The target is a Streptomyces protein containing a phosphotyrosine protein phosphatase I domain. Its site combines a largely hydrophobic patch of helix and strand with a neighbouring helix rich in charged residues.

Target sequence: MTAFEVLFVCTGNRHRSPVAERLLAAALPEPDFHVRSAGTEARPAPLDAVTRAIIAELGAEAGDFTARRLRAGHVERADLVLGLERCHRDAAVRLPWCPRRCRR

Starting minibinder, 90 residues: QKFKFKKRSKRFKKRKKHMRLFKDFLYMALGGDLNELKNLSDEEIDDLVDDFMDFLDVMYEAKKNGKKLPPSKAAIFFDKKKGLEVKFFK

Predicted complex (target, then binder):
């Protein structure tokens, strides 16, 4: 059984997209949906205390979370990509370009 | 907005516990303006979120039934003036 995966994209993957990820995940049934997030300029980092508090106040679980840079593999696994701004959506669309795949 | 008074919110599966706060956050996370959020009625926000959840349900059912959504996977952005903008991969 293959889950439907949603990928939120923002810049840092530190505030808006982690909250969106955790809230939507809490609203959707497992194992049918997986929700993930990534950032176009993210660097590995844990959620800060403020973001964890917001997630908890909204009734979701922060859990173990590490910010991550948006990569082609994230886009490939996702069934739906949602950019929090137009530029995030557009960056995700351009990311899967890989000339080497055409030469295999 | 007045054009959003249709009864569509009943189709989505019940994911109630966090939906109110999720609706506000989703609007803002999708590029919505805090000033516009203050001006939107609860019903208007409900309609926007229900439309998104309905979209997810359609996509999930298609995948579950082994269908690919033509022409390909979607990438979306909610533009506050134009609404949902979609690009397809490849």
């Amino acid at each position: 059984m293959t889950a439907f995966e949603v990928l939120f994209v923002c810049t840092g993957n530190r505030h808006r997209s982690p909250v969106a990820e955790r809230l939507l995940a809490a609203a959707l049934p497992e194992p049918d949906f997986h929700v993930r997030s990534a950032g176009t300029e993210a660097r590995p980092a844990p959620l800060d205390a403020v973001t964890r508090a917001i997630i908890a106040e909204l009734g979701a679980e922060a859990g173990d979370f590490t910010a991550r840079r948006l990569r082609a593999g994230h886009v490939e696994r996702a069934d739906l990509v949602l950019g929090l701004e137009r530029c995030h959506r557009d960056a995700a669309v351009r990311l899967p370009w890989c000339p080497r795949r055409c030469r295999r | 907005q007045k054009f959003k008074f249709k009864k569509r919110s009943k189709r989505f599966k019940k994911r109630k516990k966090h939906m109110r706060l999720f609706k506000d956050f989703l609007y803002m996370a999708l590029g919505g303006d805090l000033n516009e959020l203050k001006n939107l009625s609860d019903e208007e926000i409900d309609d926007l979120v229900d439309d998104f959840m309905d979209f997810l349900d359609v996509m999930y059912e298609a995948k579950k039934n082994g269908k690919k959504l033509p022409p390909s996977k979607a990438a979306i952005f909610f533009d506050k003036k134009k609404g949902l903008e979609v690009k397809f991969f490849k």

All structures here are predicted, and every binding outcome is computed from their interfaces rather than measured.

At the start, the binder's first helix lies against the target's Leu23 and Leu58, and its third helix covers the target's Phe4, Leu24 and Leu80. Its first strand makes backbone hydrogen bonds with target Val81. Each mutant is built on the running best and compared with it.

Following F55L and I76V, the binder is predicted to bind far more tightly. Leu55, in the third helix, keeps the contact with target Leu80. In the first strand, the smaller Val76 gives up Leu80 but adds a backbone hydrogen bond to target Gly83. Trimming these side chains may let the strands pair more closely, though neither substitution is isolated. This mutant becomes the running best.

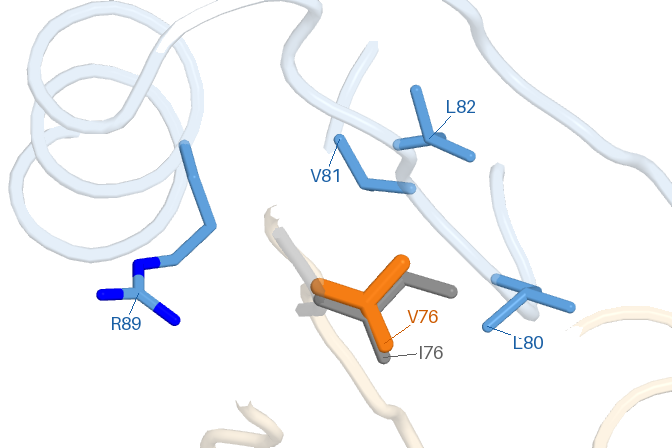
I76V, with the old side chain gray, the new one orange, and target Leu80, Val81, Leu82 and Arg89 blue. These views use one predicted model apiece and draw its polar contacts as dashes; only those that persist from model to model count as bonds in the text.

Here L56M and F77H are examined. Predicted binding is about the same, so neither is kept. In the third helix, Met56 retains leucine's partners and adds target Phe4 and Leu28. In the first strand, His77 loses target Leu84 but hydrogen-bonds to the backbone of target Arg86. Gains and losses may cancel.

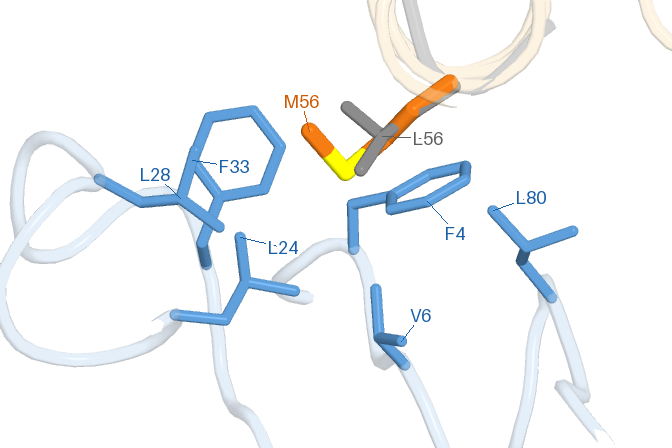
L56M among target Phe4, Val6, Leu28, Phe33 and Leu80.

Introducing F25M and Y60N greatly decreases predicted affinity. In the first helix, Met25 loses the ring's contacts with target Ala20 and Leu23. In the third, Asn60 loses target Met1 and the hydrogen bond to target Asp32. The binder shifts, plausibly because both helices have lost an aromatic anchor.

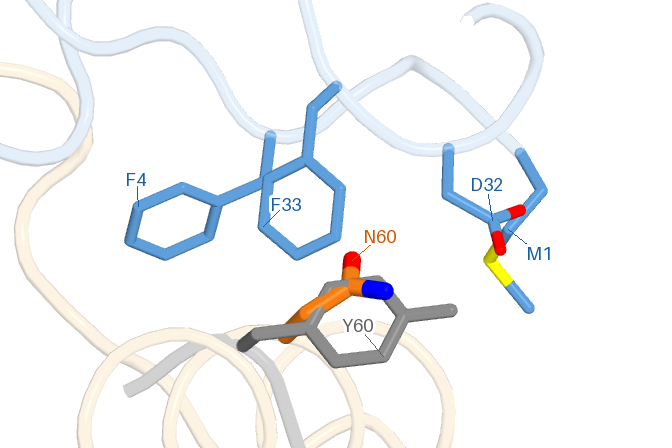
Y60N beside target Met1, Phe4, Asp32 and Phe33.

The mutant with F22Y and M59F shows a predicted loss of affinity. Binder Phe22, in the first helix, nestles among target Phe8, Ala20, Leu23 and Leu24, whereas Tyr22 moves to target Ala27. Its hydroxyl is probably unwelcome in that nonpolar pocket. In the third helix, Phe59 keeps target Phe4 and adds Leu80.

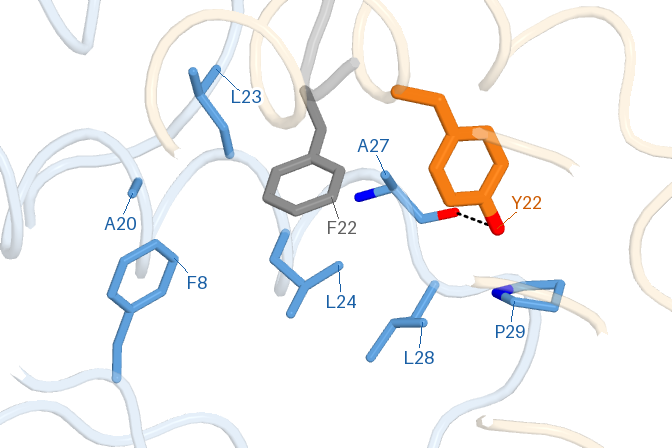
F22Y with target Phe8, Ala20, Leu23, Leu24 and Ala27.

Following F25Y and F89T, the binder is expected to bind far less tightly. Phe25 spans target Arg16, Val19, Ala20 and Leu23, but Tyr25 holds only Val19. In the second strand, the small Thr89 keeps target Val93 and loses Val75 and Pro96. Thinner packing in both places may explain why the binder moves.

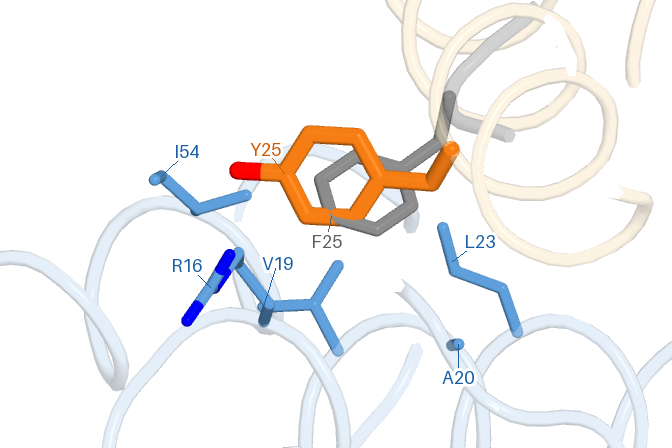
F25Y near target Arg16, Val19, Ala20 and Leu23.

Here F22Y is paired with F52Y, and modelled binding is greatly diminished. Tyr22 again leaves its pocket, only grazing target Ala27. In the third helix, Tyr52 keeps target Leu82 but trades Leu80 for Leu24. Both substitutions bring hydroxyls to greasy surfaces, where shedding water is likely to be costly.

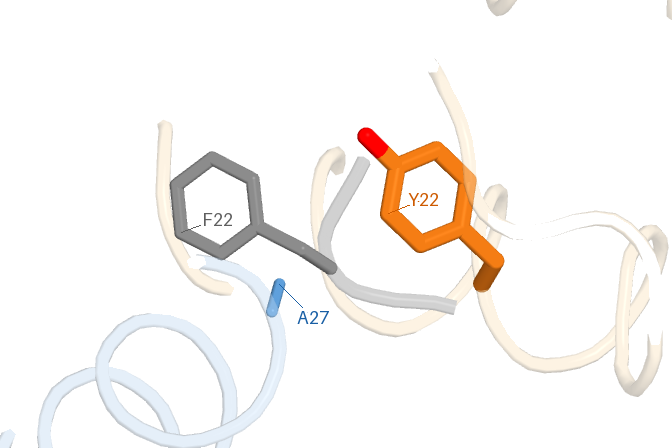
F22Y near target Ala27, with the old binder laid onto the new pose.

Introducing R15N and F25E sharply lowers predicted affinity. In the binder's loop, Asn15 lets go of target Ala27. Glu25 only brushes target Arg16 and Leu84, and the binder shifts. No salt bridge with Arg16 appears, so the new charge seems to offer little in exchange for the ring.

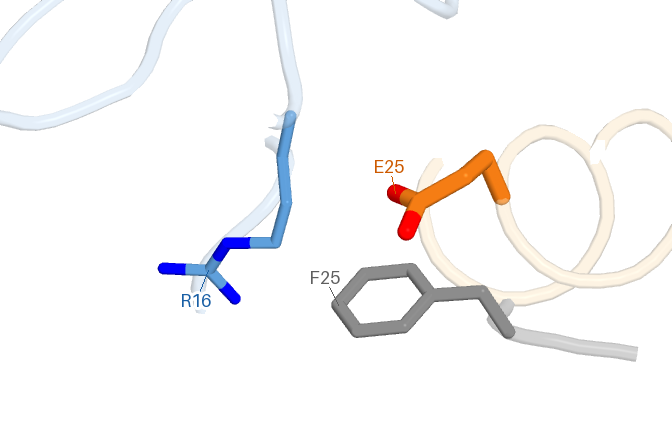
F25E near target Arg16, with the old binder overlaid on the new pose.

For L55M with K87Y, the prediction is a large loss of affinity. Met55 scarcely reaches target Leu80, which leucine rested against. In the second strand, Tyr87 keeps target Val93 but loses Arg89 and the salt bridge to Asp90. That bridge may be worth more than relief from the like charge of Arg89.

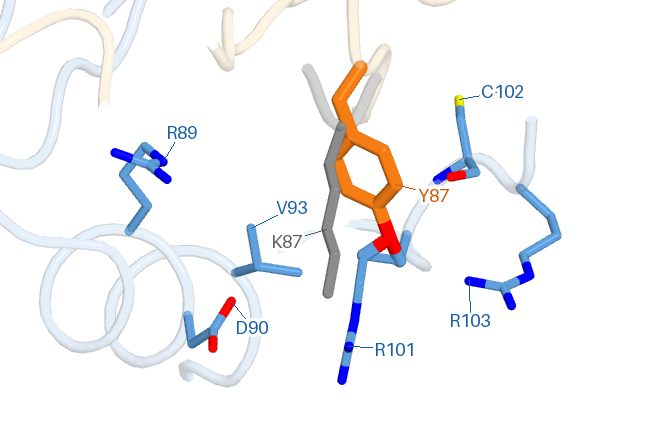
K87Y with target Arg89, Asp90 and Val93.

Following L56H and F77Y, the binder is predicted to hold on far more weakly. Leu56 sits against target Val6, Phe33 and Leu80, while the more polar His56 only skims target Leu28 and Phe33. Tyr77 preserves the old ring's contacts, so suspicion falls on position 56, without proof.

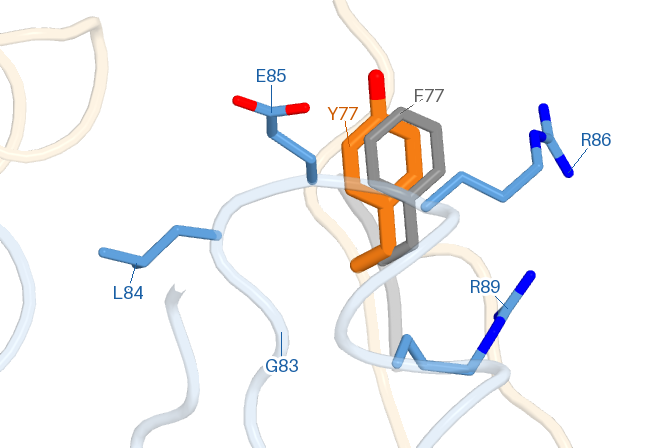
F77Y alongside target Leu84, Glu85, Arg86 and Arg89.

Here F22W and F25Y are examined, and computed binding is diminished. Of its old target partners, position 22 keeps only Leu23, and it adds Ala27. Tyr25 exchanges target Arg16 and Ala20 for Ile54 and Leu58. The binder settles differently, suggesting that the larger rings fit poorly where the phenylalanines sat.

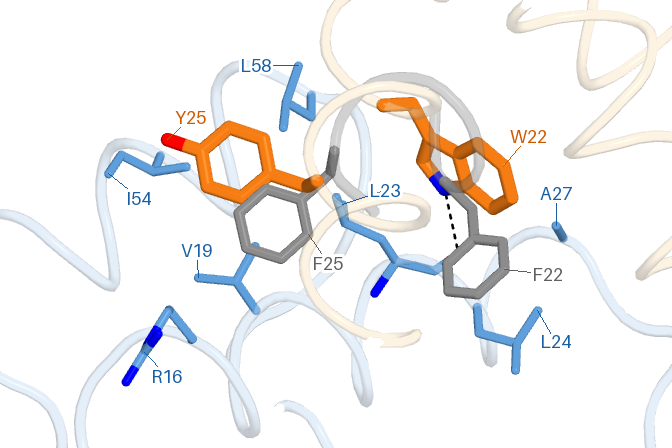
F22W and F25Y with target Val19, Leu23, Ala27, Ile54 and Leu58.

Introducing F52S and K73F greatly reduces predicted affinity. Ser52 abandons target Leu80 and Leu82. In the first strand, Phe73 finds new packing that includes target Val75, Val81 and Trp97, but forfeits lysine's hydrogen bonds to the backbone of target Glu76 and Ala78. The binder shifts, and the added packing apparently cannot compensate.

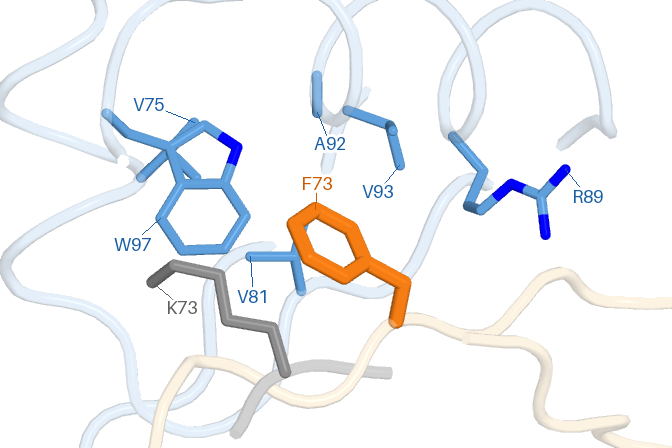
K73F among target Val75, Val81, Val93 and Trp97, with the old binder laid onto the new pose.

The mutant with H18F and F77R has a large predicted loss of affinity. In the first helix, Phe18 trades target Ala26 for Leu24 and loses a hydrogen bond to the backbone of target Gly59. Arg77 replaces aromatic packing with a positive charge beside target Arg86 and Arg89, which probably repel it.

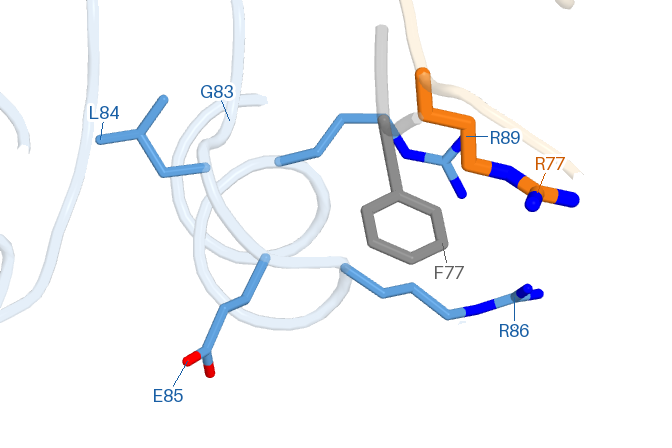
F77R beside target Glu85, Arg86 and Arg89.

Following L30M and L56D, the binder is expected to bind far less tightly. Leu30, in the first helix, had touched target Leu84, but the new complex is too uncertain for its contacts to be read. Placing a charge in the hydrophobic seat of binder Leu56 is a plausible cause.

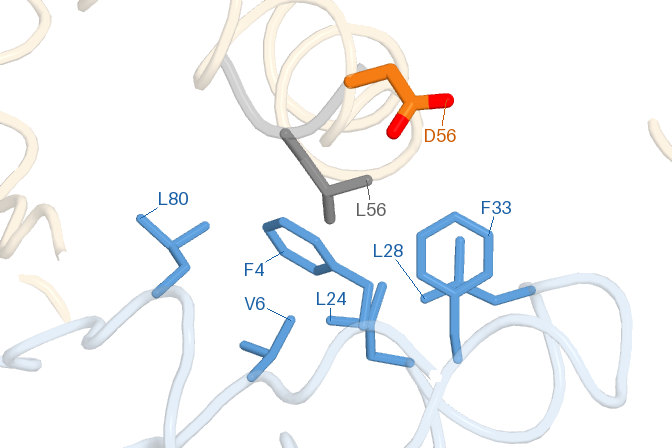
L56D with target Phe4, Val6, Phe33 and Leu80.

Here R15F and D79E are examined. Predicted binding is much diminished. Phe15 adds target Leu23 and Leu24 to its Ala27 contact, while Glu79, in the first strand, loses a faint contact with target Arg86. The binder shifts and its His18 and Met19 leave target Ala27, perhaps displaced by the new ring.

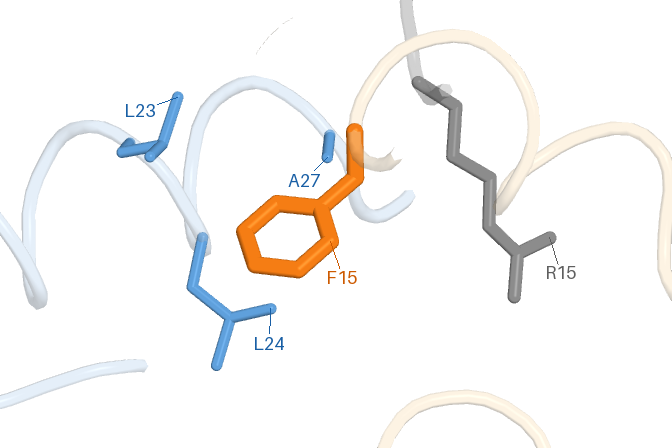
R15F near target Leu23, Leu24 and Ala27, with the old binder overlaid on the new pose.

Introducing H18Q and L56M increases predicted affinity, and both join the running best. Gln18 stays on target Ala26 and Ala27, without the hydrogen bond to Gly59. Met56 again extends to target Phe4 and Leu28, and its flexible chain may fill that hollow better. Since L56M gave no net gain alongside F77H, the credit belongs to the pair.

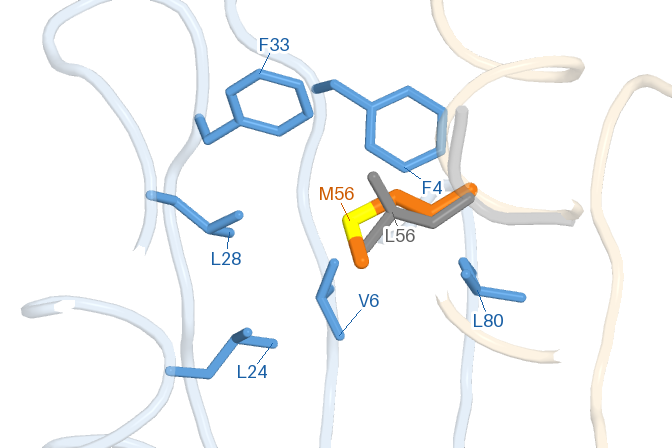
L56M surrounded by target Phe4, Val6, Leu24, Leu28, Phe33 and Leu80.

For K13I with K87I, predicted affinity falls. In the binder's loop, Lys13 had no lasting contact, and Ile13 merely grazes target Ala27. Ile87 keeps the packing against target Arg89 and Val93 but cannot pair with Asp90, again suggesting that the salt bridge matters.

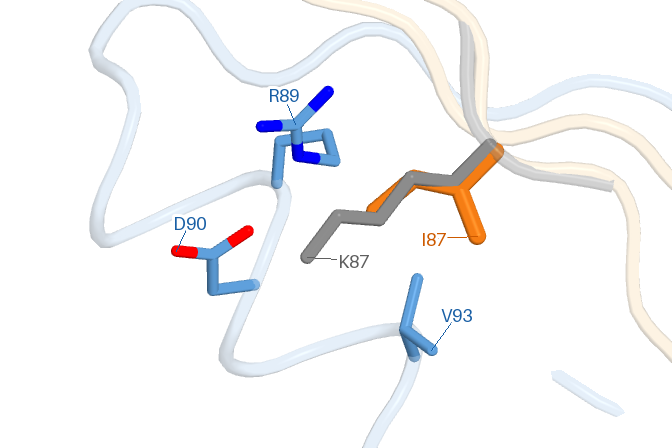
K87I next to target Arg89, Asp90 and Val93.

Following M59R and F77H, modelled binding is far weaker. Arg59 still touches target Phe4, and His77 keeps its packing while adding a hydrogen bond to the backbone of target Arg86. The contacts do not explain the result, though a charge against Phe4 could be costly.

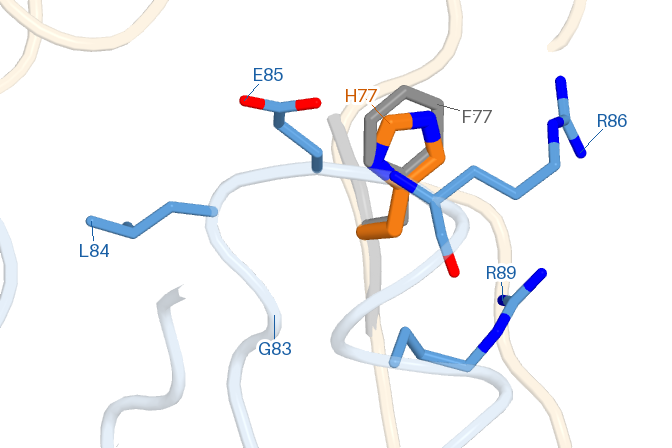
F77H with target Glu85, Arg86 and Arg89.

Here Y60P and K87Q are examined, and predicted binding drops steeply. Pro60 loses target Met1 and the Asp32 hydrogen bond, and proline may also distort the third helix. The neutral Gln87 retains only target Val93, giving up Arg89 and the Asp90 salt bridge.

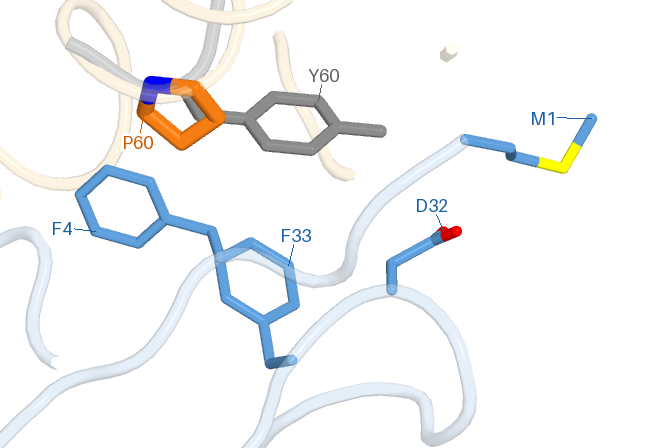
Y60P near target Met1, Phe4, Asp32 and Phe33.

The best design overall carries H18Q, F55L, L56M and I76V. Its interface is modelled with confidence, and it is predicted to bind far more tightly than the starting design.

Final sequence: QKFKFKKRSKRFKKRKKQMRLFKDFLYMALGGDLNELKNLSDEEIDDLVDDFMDLMDVMYEAKKNGKKLPPSKAAVFFDKKKGLEVKFFK

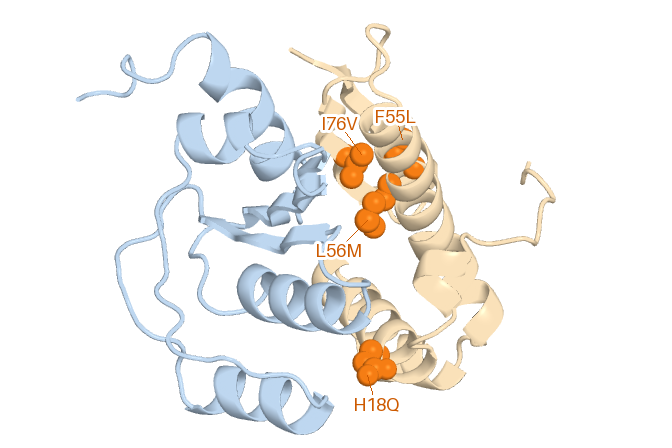
The final complex, with the target pale blue, the binder pale orange and side chains that differ from the start as orange spheres.

Because substitutions came in pairs, lessons about single positions are inferences. On the binder's helices, the predictions favor phenylalanine at 22 and 25 around target Ala20 and Leu23, and at 52 against target Leu80 and Leu82. They favor nonpolar chains at 55, 56 and 59, with methionine at 56 reaching widely, and tyrosine at 60 to hydrogen-bond with target Asp32.

On the binder's strands, they favor a compact Val76 where the backbones pair, Phe77 and Phe89 for packing, Lys73 for hydrogen bonds to the target's backbone, and Lys87 opposite target Asp90. They disfavor hydroxyls, charges or oversized rings in the hydrophobic patch, small replacements for the aromatic anchors, proline in the third helix, and arginine at 77 beside the target's own arginines.